Student: The target is a ubiquitin-related domain-containing protein from Gigaspora rosea, possibly just one domain of it: MQIFVKTPTDQTLELDVLPSDTVKELKQKIRDRDESSFYGISFKGNKLDNSSRLSDIGIENGSTWIKNGCTLCCFISIFVKNALNGKIINFQTSPFNTCEDVKHLIENSEGLQLRLQRLNFDGKLLEDHRKLSSYNIQHESTLHLRPRI

The starting minibinder, 69 residues long, is: SLYLSDEADEDAFAAALRDELAPMFTESEQDEIVDSGLYIYRRRRKQGFTNTQTLKQLLRMARANKEAQ

Where do they meet?

Tutor: Mainly the binder's second and third helices cover the target's loop from Leu72 to Phe75, its strand around Gln92, the loop at Phe96 and the helix carrying Leu105 and Asn108. Every structure and binding effect here is computed, not measured.

Student: What happens to the starting binder with p.Ser36Phe, p.Gln53Asn and p.Asn65Val?

Tutor: Predicted binding is much weaker. No reliable pose emerges, so only the old contacts offer clues. Ser36 rests on target Cys73, Gln53 hydrogen-bonds to target Asn108, and Asn65 bonds to target Ser94 and the backbone of Leu72 and Cys74. Valine's side chain cannot make such bonds, though any of the three mutations could be responsible.

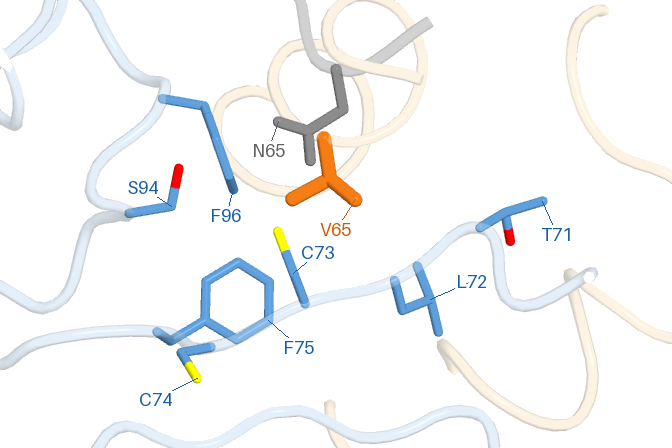
Position 65 in p.Asn65Val beside target Leu72, Cys74 and Ser94, with the old side chain gray, the new one orange and target residues blue. Dashes in these pictures mark polar contacts in a single prediction; the text goes by what most predictions agree on, which may be fewer bonds.

Student: And p.Phe25Tyr with p.Ala64Leu?

Tutor: The modelled interface deteriorates sharply, leaving the binder's placement uncertain. Phe25 lies against target Leu72, and Ala64 against target Phe96 and Asn97. Leucine may be too bulky where alanine fits, but this round cannot separate the two.

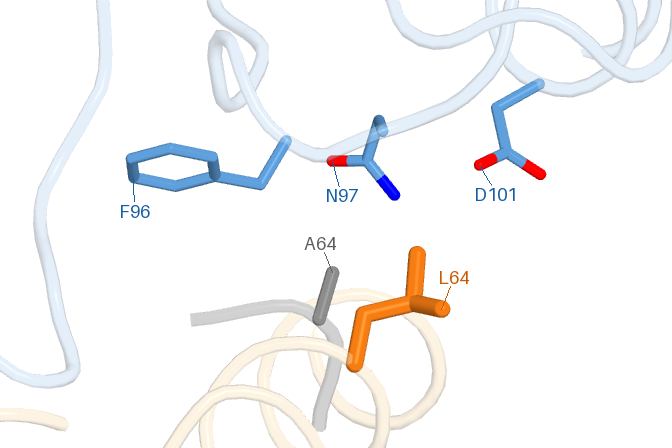
The p.Ala64Leu variant overlaid on the earlier pose, near target Phe96 and Asn97.

Student: What about p.Asp35Asn, p.Arg60His and p.Asn65Gln?

Tutor: They are predicted to impair binding severely, with no dependable pose. Asp35 and Arg60 form salt bridges with target Arg31 and Asp101, respectively, and their replacements are neutral or mostly so. Glutamine keeps Asn65's amide but extends it, perhaps beyond its partners.

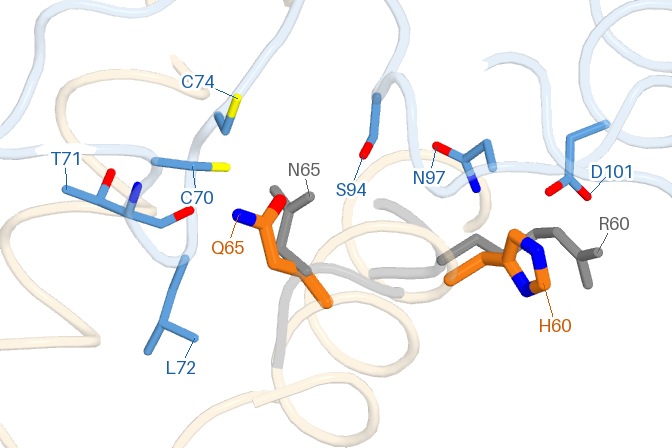
Mutations p.Asn65Gln and p.Arg60His overlaid on the earlier pose, near target Leu72, Ser94 and Asp101.

Student: How do p.Glu32Met and p.Arg44Tyr fare?

Tutor: The pair is predicted to boost binding and becomes the current lead. Tyr44, in the second helix, keeps arginine's hydrogen bond to the target's Gln92 backbone and also packs against that residue. Position 32 only grazes the target either way. Elsewhere, binder Tyr39 gains a hydrogen bond to target Glu35, while binder Met61 and Gln69 meet target Ser94 and Leu72, respectively. A ring lying against the strand plausibly helps, though neither mutation appears alone.

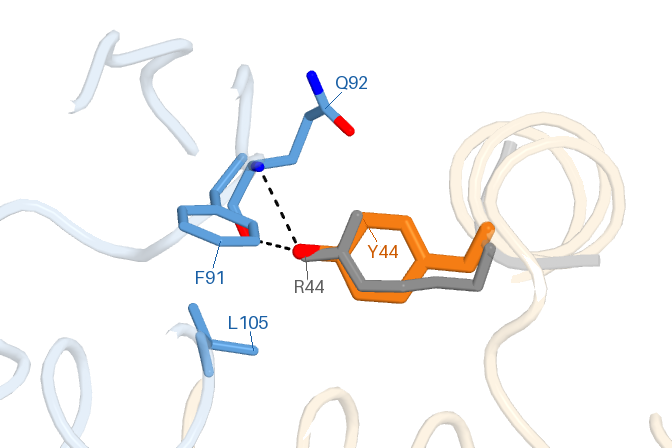
Mutation p.Arg44Tyr beside target Phe91, Gln92 and Leu105.

Student: On that lead, what do p.Arg43His and p.Gln47Glu do?

Tutor: They are predicted to be highly damaging, and no clear pose remains. Arg43 forms a salt bridge with target Glu35 and hydrogen-bonds to target Asn90 and Gln92, a span histidine probably cannot cover. Gln47 bonds to the target's Asn90 backbone, and glutamate lacks its hydrogen-bond donor.

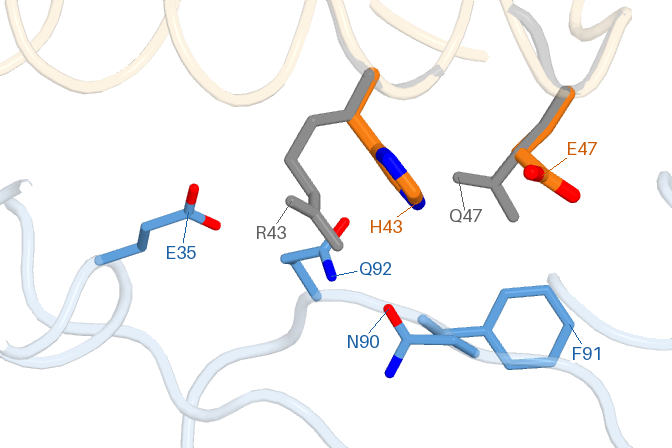
Mutations p.Arg43His and p.Gln47Glu overlaid on the earlier pose, near target Glu35, Asn90 and Gln92.

Student: And p.Met32Glu, p.Tyr39Phe and p.Gln57Asn?

Tutor: Predicted binding is weaker, even though Glu32 gains a salt bridge with target Lys47. Without the hydroxyl, Phe39 loses the bond to target Glu35; it also leaves target Phe75, retaining Arg31. The shorter Asn57 still touches target Leu105 but no longer bonds to the Gln92 backbone. These losses seem to outweigh the new charge pair.

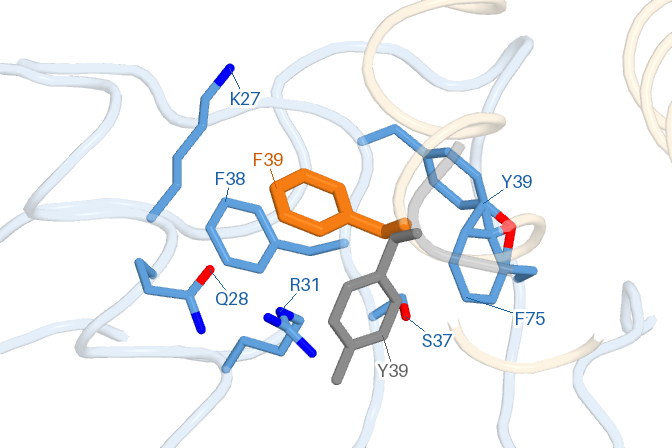
Mutation p.Tyr39Phe near target Arg31 and Phe75.

Student: What about p.Gln57His alone?

Tutor: The modelled interface improves, and His57 joins the current lead. From the third helix, it preserves the bond to the target's Gln92 backbone and the contact with Leu105, and adds packing on Thr93. Binder Tyr44 shifts its packing from target Gln92 to Phe91, while the bond from binder Tyr39 to target Glu35 disappears. The gain belongs to histidine, probably because its ring offers both hydrogen bonding and a flat packing surface.

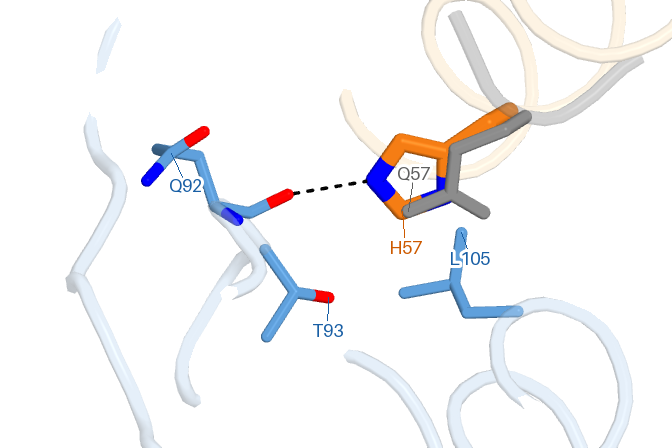
Mutation p.Gln57His beside target Gln92, Thr93 and Leu105.

Student: How about p.Ile40Ala, p.Phe49Val and p.Met61Trp?

Tutor: Together they are predicted to diminish binding greatly, with no trustworthy pose. Ile40 covers target Phe75 and Gln92; Phe49, in the loop between the helices, covers target Phe91, Leu105, Asn108 and Ser109; Met61 meets target Phe75 and Thr93. Shrinking the first two may leave gaps, while tryptophan may crowd the third site.

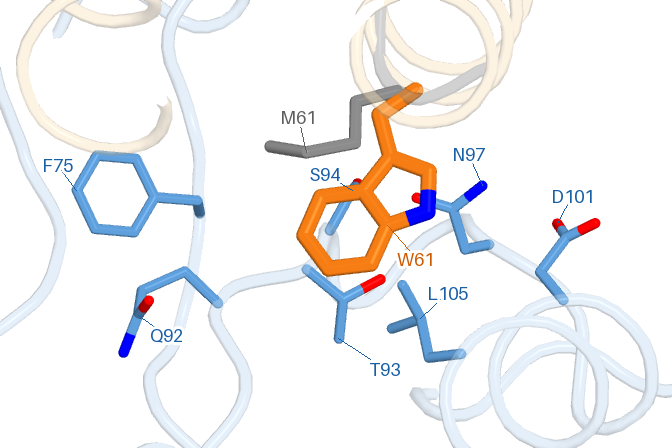
The p.Met61Trp variant overlaid on the earlier pose, near target Phe75 and Thr93.

Student: And p.Tyr39Trp, p.Ala68Ile and p.Gln69Ala?

Tutor: These are predicted to impair binding. Trp39 adds target Gln92 to its contacts with Arg31 and Phe75, and Ile68 still meets target Phe96. But Ala69, at the binder's tip, gives up glutamine's hydrogen bond to target Thr71 and most of its contact with Leu72, and binder Tyr44 leaves target Phe91. The extra bulk apparently does not compensate.

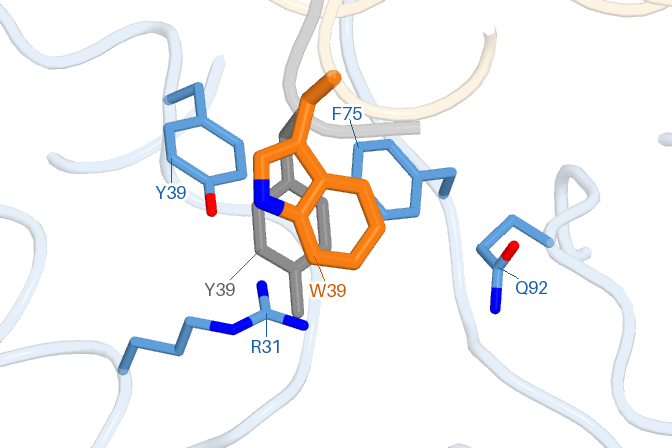
Mutation p.Tyr39Trp beside target Arg31, Phe75 and Gln92.

Student: What follows from p.Tyr44Phe, p.Gln47Glu and p.Gln53Ile?

Tutor: Predicted binding is far weaker, and the pose is unresolved. All three residues normally hydrogen-bond to the target: Tyr44 to the Gln92 backbone, Gln47 to the Asn90 backbone and Gln53 to Asn108. Each replacement removes a side-chain donor, a plausible shared cause.

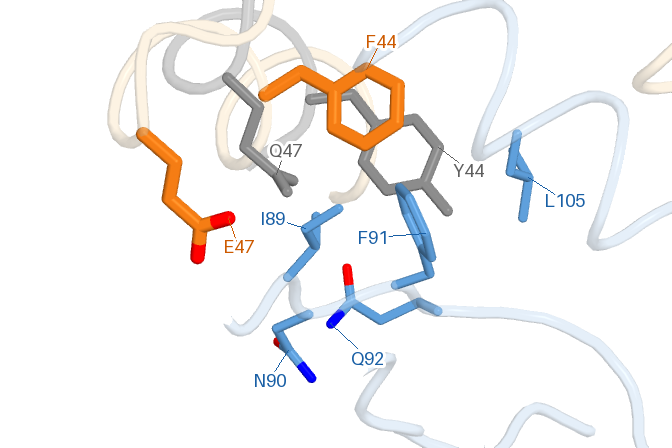
Mutations p.Tyr44Phe and p.Gln47Glu overlaid on the earlier pose, near target Asn90, Phe91 and Gln92.

Student: And p.Asp35Glu, p.Gln47Ala and p.Ala68Val?

Tutor: The modelled interface deteriorates. Asp35 now pairs with target Lys27, and Glu35 loses that salt bridge despite having the same charge, so geometry probably matters. Ala47 drops the bond to the target's Asn90 backbone, while Val68 stays on target Phe96. A pose survives, so the bond at position 47 may be useful without being essential.

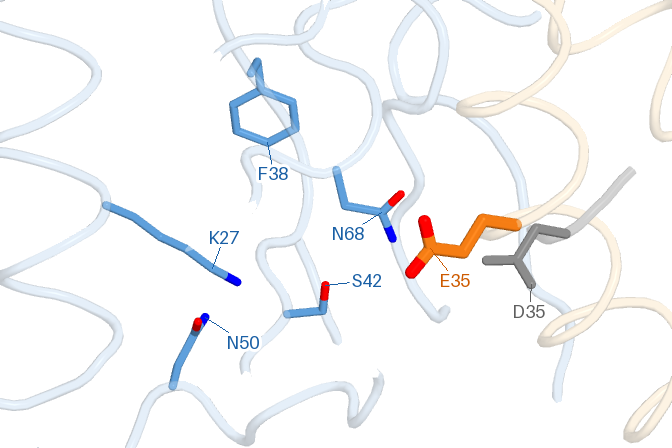
Mutation p.Asp35Glu near target Lys27.

Student: What of p.Phe25Asn with p.Asn65Lys?

Tutor: The combination is predicted to be very damaging, with no convincing placement. Asparagine takes away Phe25's hydrophobic surface beside target Leu72. Lysine, long and charged, seems unlikely to reproduce Asn65's bonds to the target's loop backbone and Ser94. Each substitution at 65 accompanies a large predicted loss, though always alongside other mutations.

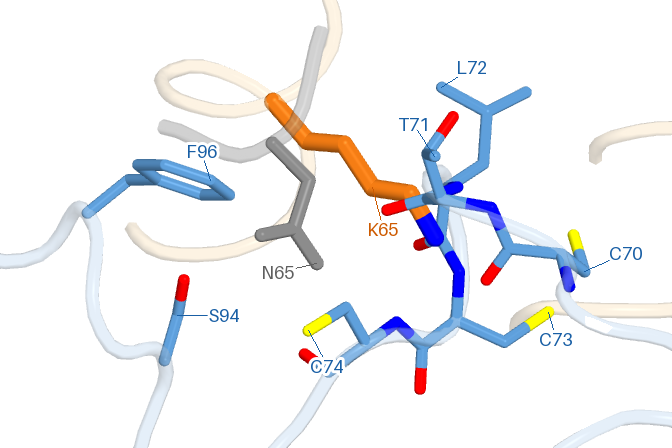
The p.Asn65Lys variant overlaid on the earlier pose, near target Leu72, Cys74 and Ser94.

Student: And p.Phe25Tyr with p.Lys66His?

Tutor: They are predicted to be tolerated, with little change, so the current lead stays. Tyr25 only brushes target Leu72, as does position 66 before and after. Since tyrosine is acceptable here, p.Ala64Leu becomes the likelier cause of the second round's loss, although the surrounding binder differs.

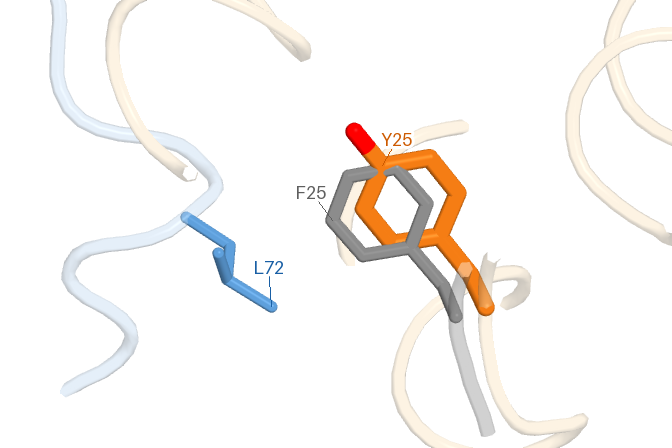
Mutation p.Phe25Tyr beside target Leu72.

Student: What do p.Phe25Met, p.Glu29Gln and p.Thr54Ile do?

Tutor: Predicted binding is stronger, and all three enter the current lead. Met25 and Gln29 lie against target Leu72 like their predecessors, position 54 makes no lasting target contact either way, and binder Met61 regains contact with target Ser94. Flexible, uncharged side chains may suit that leucine, but the contacts do not really explain the gain.

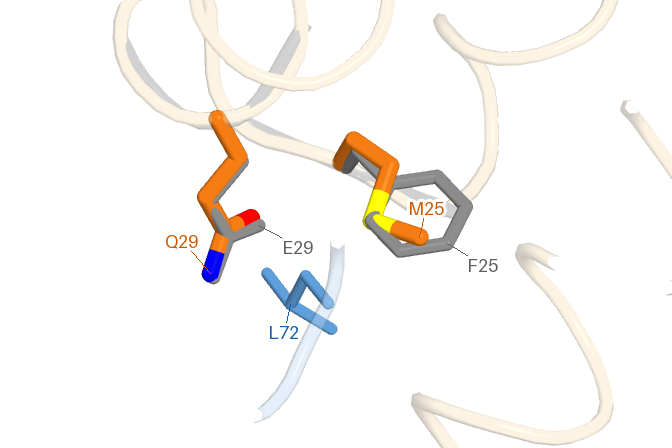
Mutations p.Glu29Gln and p.Phe25Met beside target Leu72, with the old binder overlaid on the new pose.

Student: And p.Tyr44Ala with p.Gln53Leu?

Tutor: Expect a steep fall in predicted binding, with no settled pose. Alanine removes the ring that covers target Phe91 and Leu105, and presumably the bond to the Gln92 backbone. Leucine also puts a nonpolar group where Gln53 meets target Asn108, so the cause may be shared.

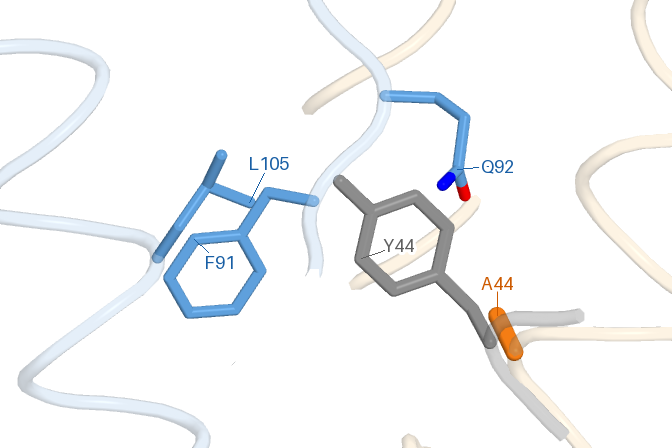
The p.Tyr44Ala variant overlaid on the earlier pose, near target Phe91, Gln92 and Leu105.

Student: What about p.Gly37Tyr and p.His57Asn?

Tutor: The modelled interface deteriorates markedly and cannot be placed reliably. Gly37 has no stable target contact, but a large ring there could disturb the binder's own packing. Asn57 may again be too short to reach the target's Gln92 backbone, as in round six.

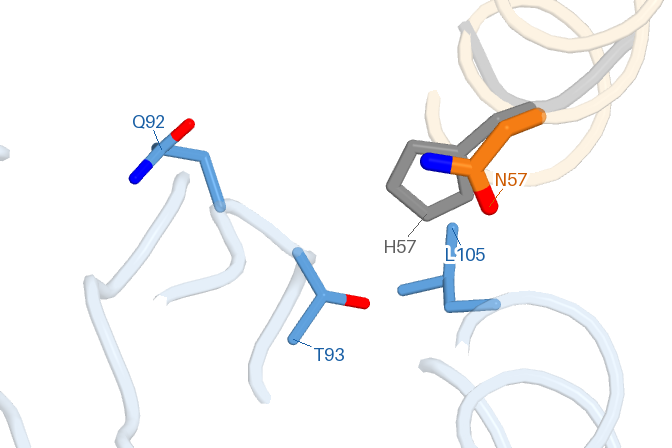
The p.His57Asn variant overlaid on the earlier pose, near target Gln92, Thr93 and Leu105.

Student: Which design comes out best overall?

Tutor: The lead from round fourteen, carrying p.Phe25Met, p.Glu29Gln, p.Glu32Met, p.Arg44Tyr, p.Thr54Ile and p.Gln57His. Its interface is confidently modelled, and its predicted binding is far stronger than the starting binder's: SLYLSDEADEDAFAAALRDELAPMMTESQQDMIVDSGLYIYRRYRKQGFTNTQILKHLLRMARANKEAQ

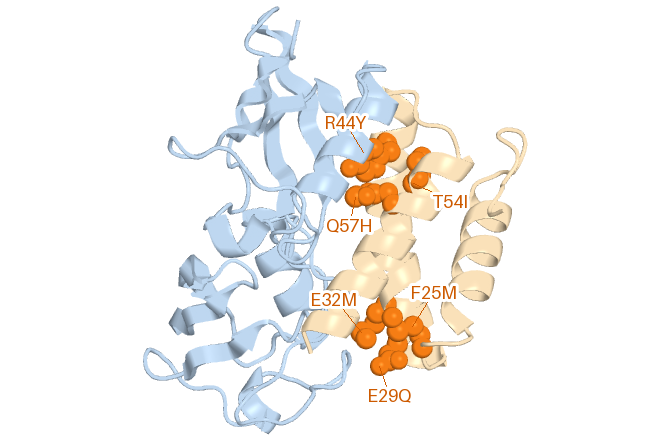
The final complex, with the target pale blue, the binder pale orange and side chains that differ from the start as orange spheres.

Student: So what does this target want from a binder?

Tutor: The predictions favor side chains that both pack and hydrogen-bond along the target's strand. Binder Tyr44 and His57 do this at the Gln92 backbone, with Arg43 and Gln47 bonding to target Asn90. They also favor a short amide at binder position 65 for the target's Leu72 and Cys74 backbone, and glutamine at 53 beside target Asn108.

Around these, the preferred designs keep hydrophobic Ile40, Phe49 and Met61 over target Phe75 and Phe91, Tyr39 beside target Arg31, a small Ala64 against target Phe96, and uncharged Met25 and Gln29 on target Leu72.

The predictions argue against removing donors facing the strand, replacing Asn65, shortening position 57, shrinking the large hydrophobic residues or enlarging Ala64. Only His57 is supported by a single mutation; the rest is inferred from contacts and combined changes.